Target, 7,8-dihydroneopterin aldolase from Fibrobacter: MEQGRIRLKDVQFDCIVGILPYERENEQPIILNLTLWLDFAKAAETEDLNESIDYAKLAEELKGFIRLSCFKLVETLVVKTAEYVLEHYPKATAVEVSVAKPKAVPGCLGAEASIKISRD

Starting design, a 71-residue minibinder: MIPNAKERRALAAHKELRRIMAAGGKAGATRKQLLALRARLERAIRENPNNPTLFITSEIGVEKVEKMLAQ

Predicted complex (target, then binder):
């Protein structure tokens, strides 16, 4: 089986995330990275956009999904985002979601959570 | 840019949904509030077909509200 991957690199936007009272009321910047694994063979053979993934649309979907969700934990954010992608993109055989809160910890580049979820 | 009336309605619906989600999801709204919000989000979809950000976010909003209603 030939597996390719598509990445959305450093998708940056503001959202509500975190447990602190300030975080529940004020948006903060996050940096999202997504990797999708899928079989490229049919898309490469046909050059049919319907046999691939519209990554521009996916980026907008992920921003909307996360901004509307107001997650408390970055662990929840990455798990639920991965589940969203697998639910709405059946061609993807695996997905990896990483999120960083670059402003969350003074003196470092922020806290990051990552998860990879595969279909069985 | 200053949003027009259609865009303002969509943004207000999104803000209301974020408030509900931040307050605990289903626990943060009555069923009546969720049905009214679903209608506002469905209207936002119809009113903003050429604004991908508003259109897509409103579709995701309907899905979230429907999941809460099904619980």
């Amino acid at each position: 089986m030939e597996q390719g991957r598509i990445r959305l690199k450093d998708v940056q936007f503001d959202c509500i995330v975190g447990i602190l009272p300030y975080e529940r009321e004020n948006e903060q910047p996050i940096i999202l990275n997504l990797t999708l694994w899928l079989d490229f063979a049919k898309a490469a053979e046909t050059e049919d956009l319907n046999e691939s993934i519209d990554y521009a649309k996916l980026a907008e979907e992920l921003k909307g999904f996360i901004r509307l969700s107001c997650f408390k934990l970055v662990e929840t954010l990455v798990v639920k985002t991965a589940e969203y992608v697998l639910e709405h993109y059946p061609k993807a055989t695996a997905v990896e979601v990483s999120v960083a809160k670059p402003k969350a910890v003074p003196g470092c580049l922020g806290a990051e959570a990552s998860i990879k979820i595969s279909r069985d | 840019m200053i949003p027009n009336a259609k865009e303002r309605r969509a943004l207000a619906a999104h803000k209301e949904l974020r408030r509900i989600m931040a307050a605990g999801g289903k626990a943060g709204a009555t069923r009546k509030q969720l049905l009214a919000l679903r209608a506002r989000l469905e209207r936002a979809i119809r009113e903003n077909p050429n604004n991908p950000t508003l259109f897509i976010t409103s579709e995701i909003g309907v899905e979230k509200v429907e999941k809460m209603l099904a619980q």

The site on the target is largely helical. Gly64, Phe65, Leu68, Ser69 and the loop residue Cys70 form an uncharged patch, bordered by Glu60, Glu61, Arg67, Glu87 and His88. The binder meets it with two helices. Helix 1 presents Leu17, Arg18, Met21 and Ala22 to the target stretch from Arg67 to Cys70, while helix 3 contributes Thr53, Ile56, Thr57, Ile60, Glu63, Lys64 and Lys67.

All structures here are predicted, and every binding outcome is inferred from them without measurement. Each candidate carries one substitution in the binder and is compared with the parent sequence, the best design up to that point.

## Candidate 1: T53I

It seems from the prediction that T53I, when placed in the parent sequence, is unfavorable to binding. Thr53, on binder helix 3, forms a hydrogen bond with target Glu60, whereas isoleucine only grazes that residue. The likely cost is the loss of a hydroxyl that suits the acidic border of the site.

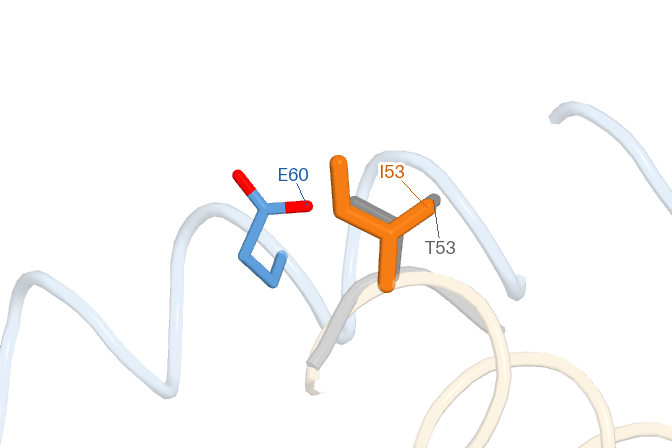
T53I beside target Glu60, with the old side chain in gray, the new one in orange and the target in blue. Dashes in these pictures mark polar contacts in a single prediction; only those that persist from model to model count as bonds in the text.

## Candidate 2: I56N

In the event of I56N, predicted affinity for the target decreases. Ile56 on helix 3 lies against target Glu60 and Glu61, and asparagine keeps only the Glu61 contact. The salt bridge from binder Lys67 to target Glu87 also disappears, although helix 1 gains contacts with target Cys70 and Arg24. Isoleucine may cover the nonpolar stems of the glutamates better than a polar amide does.

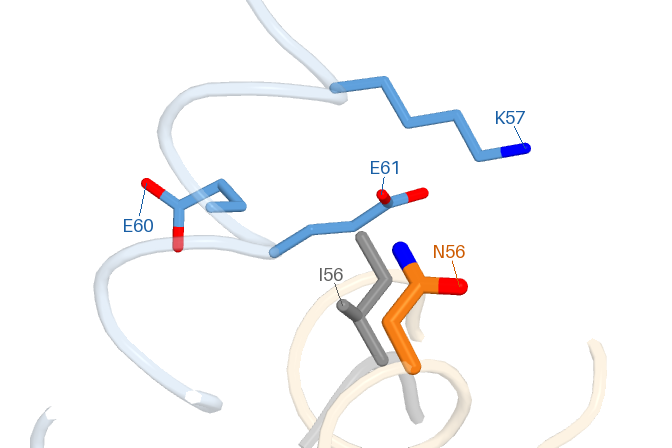
I56N with target Lys57, Glu60 and Glu61.

## Candidate 3: I60M

Under I60M, computed affinity goes down sharply. Ile60 sits midway along the binding face of helix 3, against target Glu61, Gly64, Phe65 and Leu68. Methionine trades Leu68 for target Tyr84, and helix 1 rearranges its contacts, with Arg18 leaving target Cys70 and Met21 leaving target Ser69. The longer side chain plausibly alters how the whole binder is seated.

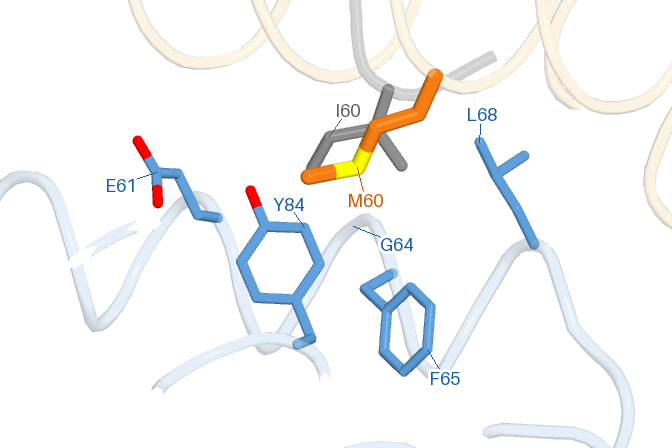
I60M among target Glu61, Gly64, Phe65, Leu68 and Tyr84.

## Candidate 4: T57L

Placed in the parent sequence, T57L appears unfavorable to predicted binding. Threonine and leucine at this helix 3 position both rest on target Gly64 and Leu68, so the larger hydrophobic group finds no new partner. Elsewhere, binder Met21 adds a contact with target Cys70. These contacts do not explain the decline.

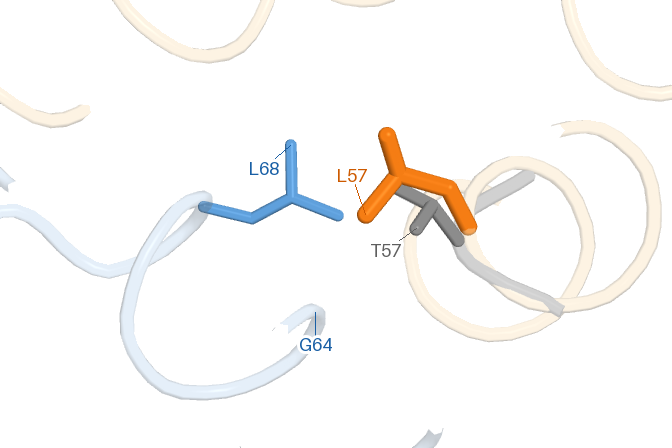
T57L against target Gly64 and Leu68.

## Candidate 5: I60F

With I60F, affinity is expected to decrease greatly. Isoleucine fits against target Glu61, Gly64, Phe65 and Leu68, but the phenylalanine variant cannot be placed reliably on the target, so its contacts are unknown. Together with I60M, the result suggests that binder position 60 has little room for a longer or bulkier side chain.

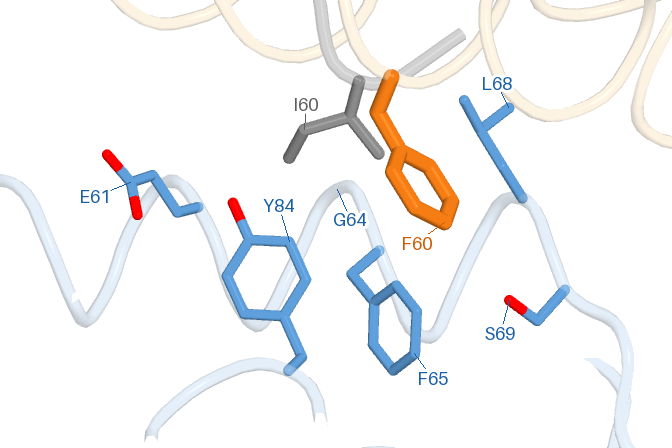
I60F with target Glu61, Gly64, Phe65, Leu68, Ser69 and Tyr84.

## Candidate 6: G61Y

Under G61Y, modelled affinity goes down. Gly61 on binder helix 3 only brushes target Leu68, while tyrosine lies against both Gly64 and Leu68 of the target. Binder Ile56 also reaches target Lys57, but on helix 1, Arg18 loses target Leu68 and Cys70, and Met21 loses target Ser69. The ring may act as a wedge, making its own contacts at the expense of the neighboring helix.

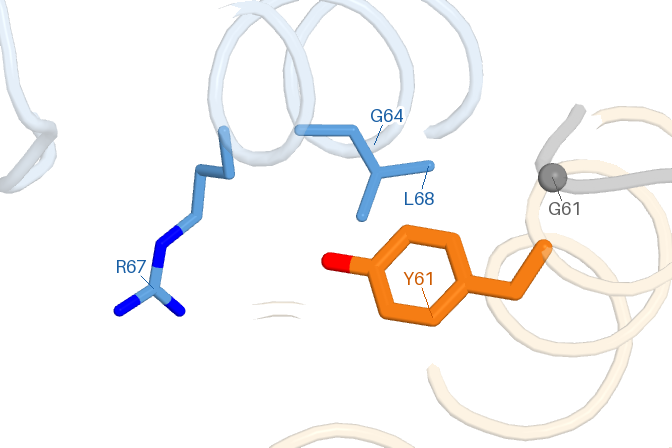
G61Y near target Gly64, Arg67 and Leu68.

## Candidate 7: E63D

It seems that E63D is inconsequential for predicted binding. Glu63 on helix 3 forms a hydrogen bond with target His88 but lies near the like charge of target Glu87. The shorter aspartate makes no persistent contact, and binder Lys67 loses its salt bridge to Glu87. Helix 1 meanwhile gains contacts with target Glu27, Cys70 and Arg24, so gains and losses may cancel. The parent sequence keeps Glu63.

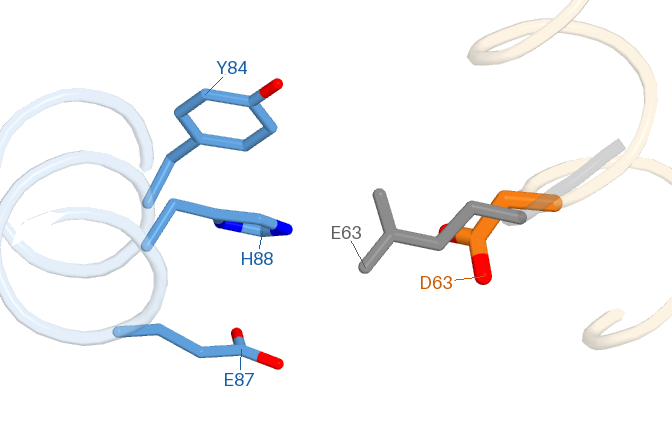
E63D with target Tyr84, Glu87 and His88.

## Candidate 8: E63K

In the event of E63K, affinity is predicted to stay about the same. Reversing the charge removes the repulsion from target Glu87, but lysine forms no salt bridge there and only skims target His88, the former hydrogen bond partner. The changes elsewhere match those of E63D. Binder position 63 appears to tolerate either charge, and the substitution is not carried forward.

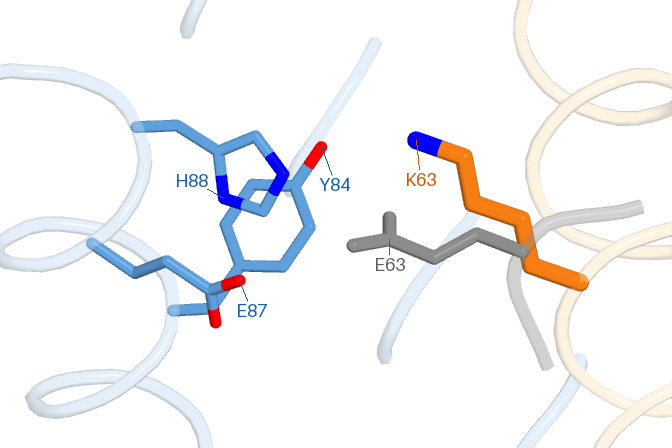
E63K with target Tyr84, Glu87 and His88.

## Candidate 9: R18P

Under R18P, computed affinity falls steeply. Arg18 on helix 1 lies along target Arg67, Leu68 and Cys70, despite sharing a positive charge with Arg67. The proline variant yields no dependable bound arrangement. Proline removes the long side chain and lacks the backbone amide hydrogen that a helix uses, and either change could contribute.

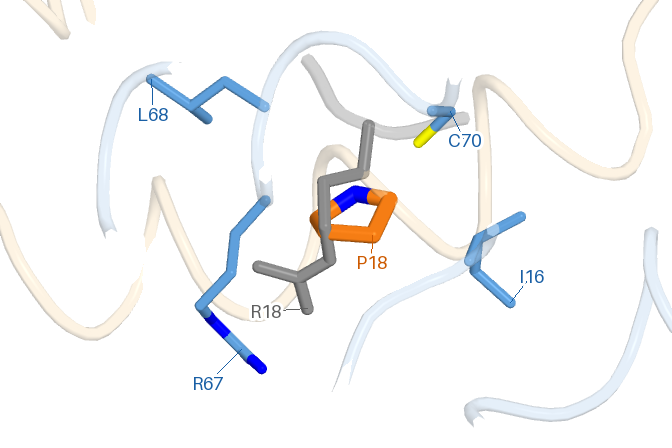
R18P with target Ile16, Arg67, Leu68 and Cys70.

## Candidate 10: L17K

In the parent sequence, L17K seems strongly unfavorable to modelled binding. Leu17 on helix 1 makes a hydrophobic contact with target Leu68, around which both binder helices gather. With lysine, the position of the binder on the target is uncertain. A reasonable inference is that this nonpolar junction accommodates a charge poorly.

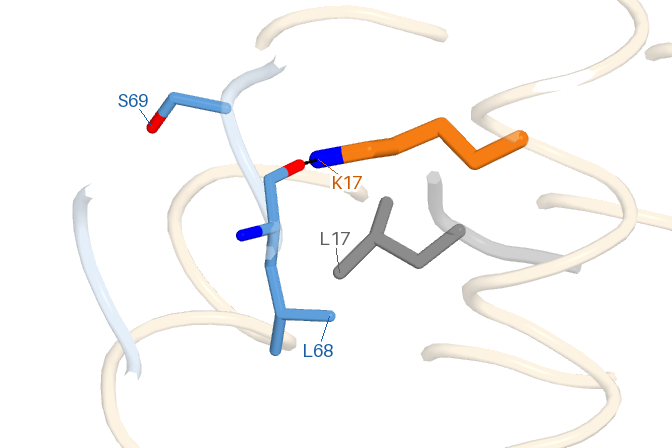
L17K beside target Leu68 and Ser69.

## Candidate 11: T57D

With T57D, affinity is expected to stay put. Aspartate gives up the packing of binder Thr57 against target Gly64 and Leu68 and forms a salt bridge with target Arg67. The close approach of binder Arg18 to that arginine also disappears. Better electrostatics may offset the lost packing, a benefit that leucine at position 57 cannot offer. The parent sequence remains the starting design.

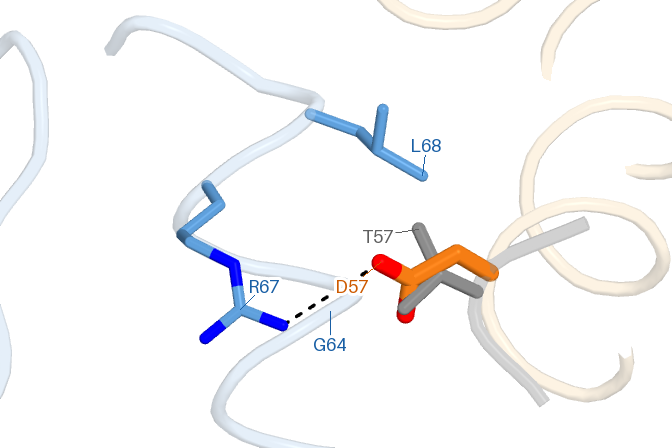
T57D with target Gly64, Arg67 and Leu68.

## Candidate 12: K64M

Under K64M, predicted affinity goes up substantially. Lys64 on binder helix 3 lies against target Phe65, Leu68 and Ser69 and donates a hydrogen bond to Ser69. Methionine retains only the Leu68 contact, so additional partners do not account for the gain. More likely, a flexible, uncharged side chain avoids the cost of drawing a charge out of water onto a largely nonpolar patch. This candidate becomes the parent sequence.

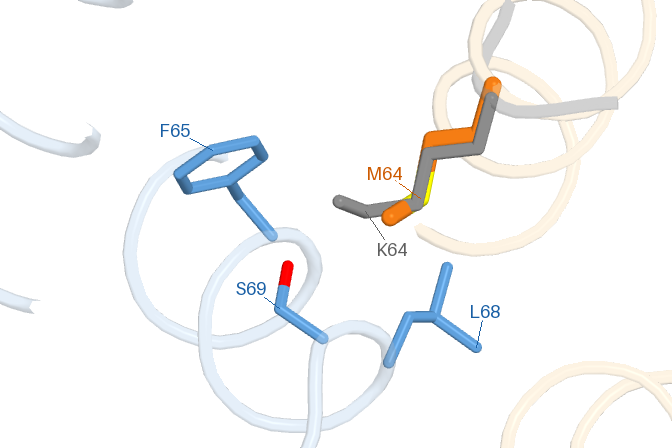
K64M against target Phe65, Leu68 and Ser69.

## Candidate 13: M64T

It seems that M64T, when placed in the new parent sequence, is highly unfavorable to computed binding. Methionine reaches target Leu68, whereas threonine holds no lasting contact with the target. An added contact between binder Ala22 and target Cys70 does not make up the difference. Neutrality alone appears insufficient at binder position 64, which probably also needs nonpolar reach.

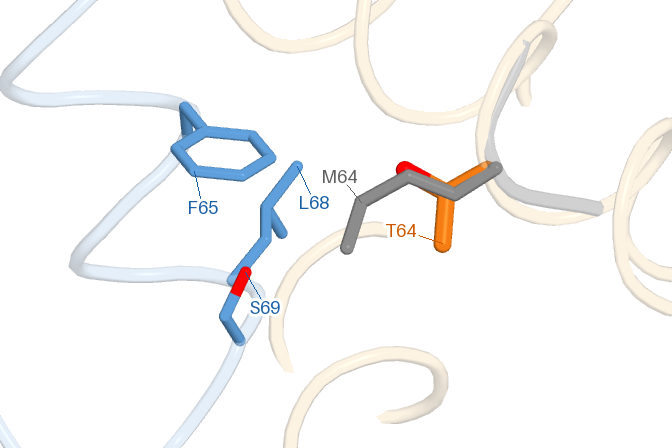
M64T with target Phe65, Leu68 and Ser69.

## Candidate 14: R18P with Met64 present

In the event of R18P in this parent sequence, predicted affinity again decreases greatly. Here the contacts can be read: proline touches target Leu68 and Cys70 but loses the arginine's contact with target Arg67, and binder Met21 parts from target Ser69. Removing the like-charge pairing evidently does not compensate, perhaps because proline also distorts helix 1.

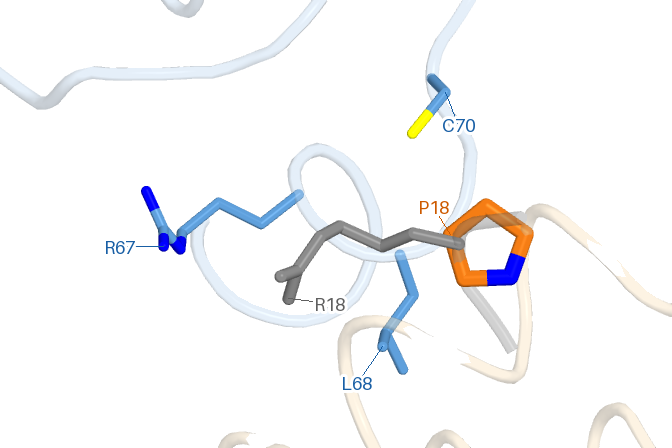
R18P beside target Arg67, Leu68 and Cys70.

## Candidate 15: R18Y

Under R18Y, modelled affinity drops markedly. Tyrosine keeps the contact with target Cys70, adds one with target Ile16 and forms a hydrogen bond to the backbone of target Arg24. It no longer touches target Arg67 or Leu68. Since tyrosine fits a helix more readily than proline, the result suggests that the arginine side chain itself matters, possibly because it is long and flexible enough to span this stretch.

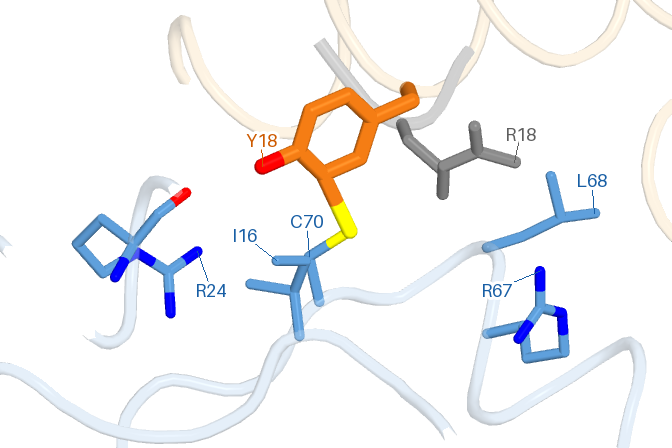
R18Y among target Ile16, Arg24, Arg67, Leu68 and Cys70.

## Candidate 16: M64Y

Introduced into the parent sequence, M64Y appears very unfavorable to predicted binding. Where methionine touches only target Leu68, tyrosine also meets Phe65 and Ser69 and forms a hydrogen bond with the serine, much as the original lysine does. Binder Lys67 loses its salt bridge to target Glu87. The rigid ring may displace this end of helix 3, and the Ser69 hydrogen bond again accompanies a poorer result than methionine gives.

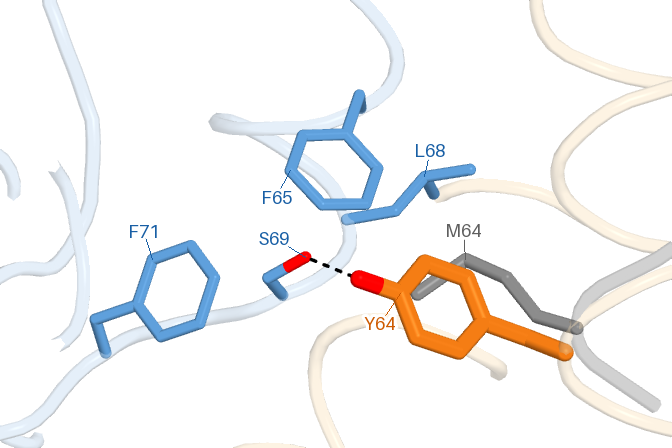
M64Y with target Phe65, Leu68, Ser69 and Phe71.

## Candidate 17: G61W

With G61W, affinity is expected to decrease sharply. In place of glycine's marginal contact with target Leu68, tryptophan covers target Gly64 and Leu68 and forms a hydrogen bond to the Gly64 backbone. Helix 3 also gains contacts with target Lys57 and Phe65. As with G61Y, however, binder Arg18 loses target Leu68 and Cys70, and binder Met21 loses target Ser69. The repeated pattern suggests that a large ring here pushes helix 1 out of position.

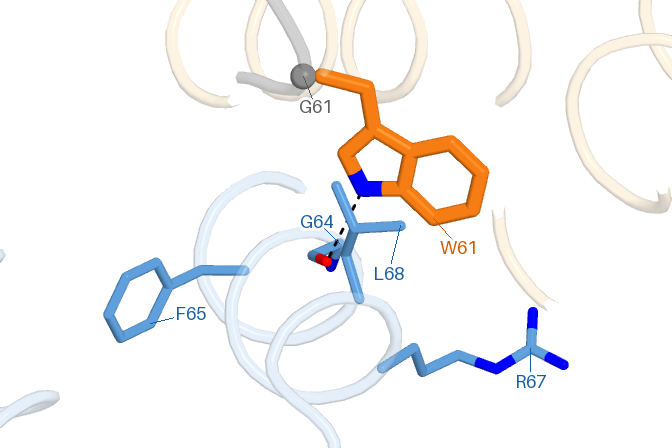
G61W near target Gly64, Phe65, Arg67 and Leu68.

## Candidate 18: I60V

Under I60V, computed affinity goes up. Valine keeps the branched, hydrophobic character of isoleucine with one carbon fewer. It stays against target Glu61 and Phe65 and gives up target Gly64 and Leu68. Lost contacts do not in themselves explain a gain, but a tight space that lets helix 3 settle better with a smaller residue would also fit the methionine and phenylalanine results. The substitution is kept.

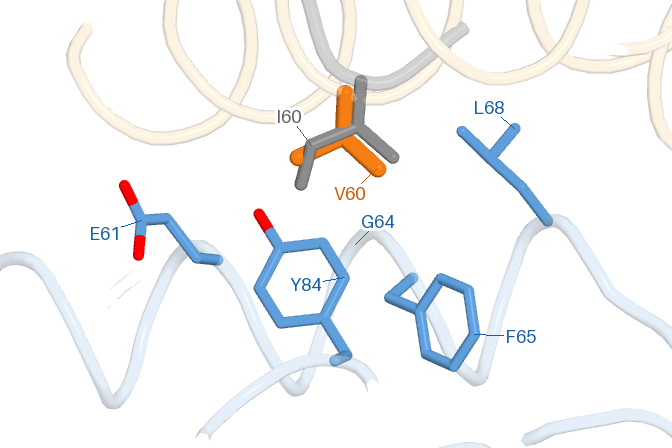
I60V among target Glu61, Gly64, Phe65, Leu68 and Tyr84.

## Final design and interface preferences

The best design of the series carries K64M and I60V. Its interface is modelled with confidence, and it is predicted to bind far better than the starting design.

Final sequence: MIPNAKERRALAAHKELRRIMAAGGKAGATRKQLLALRARLERAIRENPNNPTLFITSEVGVEMVEKMLAQ

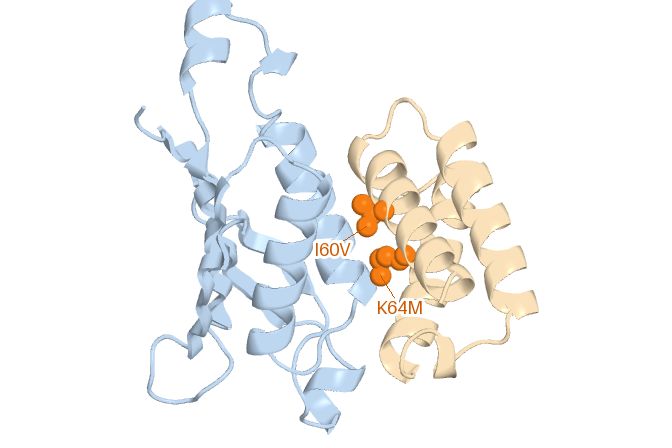
The final complex, with the target in pale blue, the binder in pale orange and the side chains from I60V and K64M as orange spheres.

The predictions favor a binder that surrounds target Leu68 from both helices. In the final design, His14, Leu17, Arg18 and Met21 reach it from helix 1, and Thr57 and Met64 from helix 3. Among the residues tried, the preferred choices are nonpolar leucine at binder position 17, long and flexible arginine at 18, compact valine at 60 and uncharged, flexible methionine at 64. Glycine at binder position 61 appears to leave room for helix 1 to engage.

At the charged border, the predictions favor the hydroxyl of binder Thr53 beside target Glu60, and the nonpolar Ile56 over target Glu60 and Glu61. Binder position 57 accepts threonine or an aspartate paired with target Arg67, while position 63 accepts either charge. The salt bridge from binder Lys67 to target Glu87 is present in the final design, though some candidates lose it at no net predicted cost.

The binder changes to avoid, by the same predictions, are lysine at 17, proline or tyrosine at 18, isoleucine at 53, asparagine at 56, leucine at 57, longer or bulkier side chains at 60, aromatic rings at 61, and lysine, threonine or tyrosine at 64. Side chains that let both helices sit against the uncharged patch appear to serve this target better than larger ones that add contacts of their own.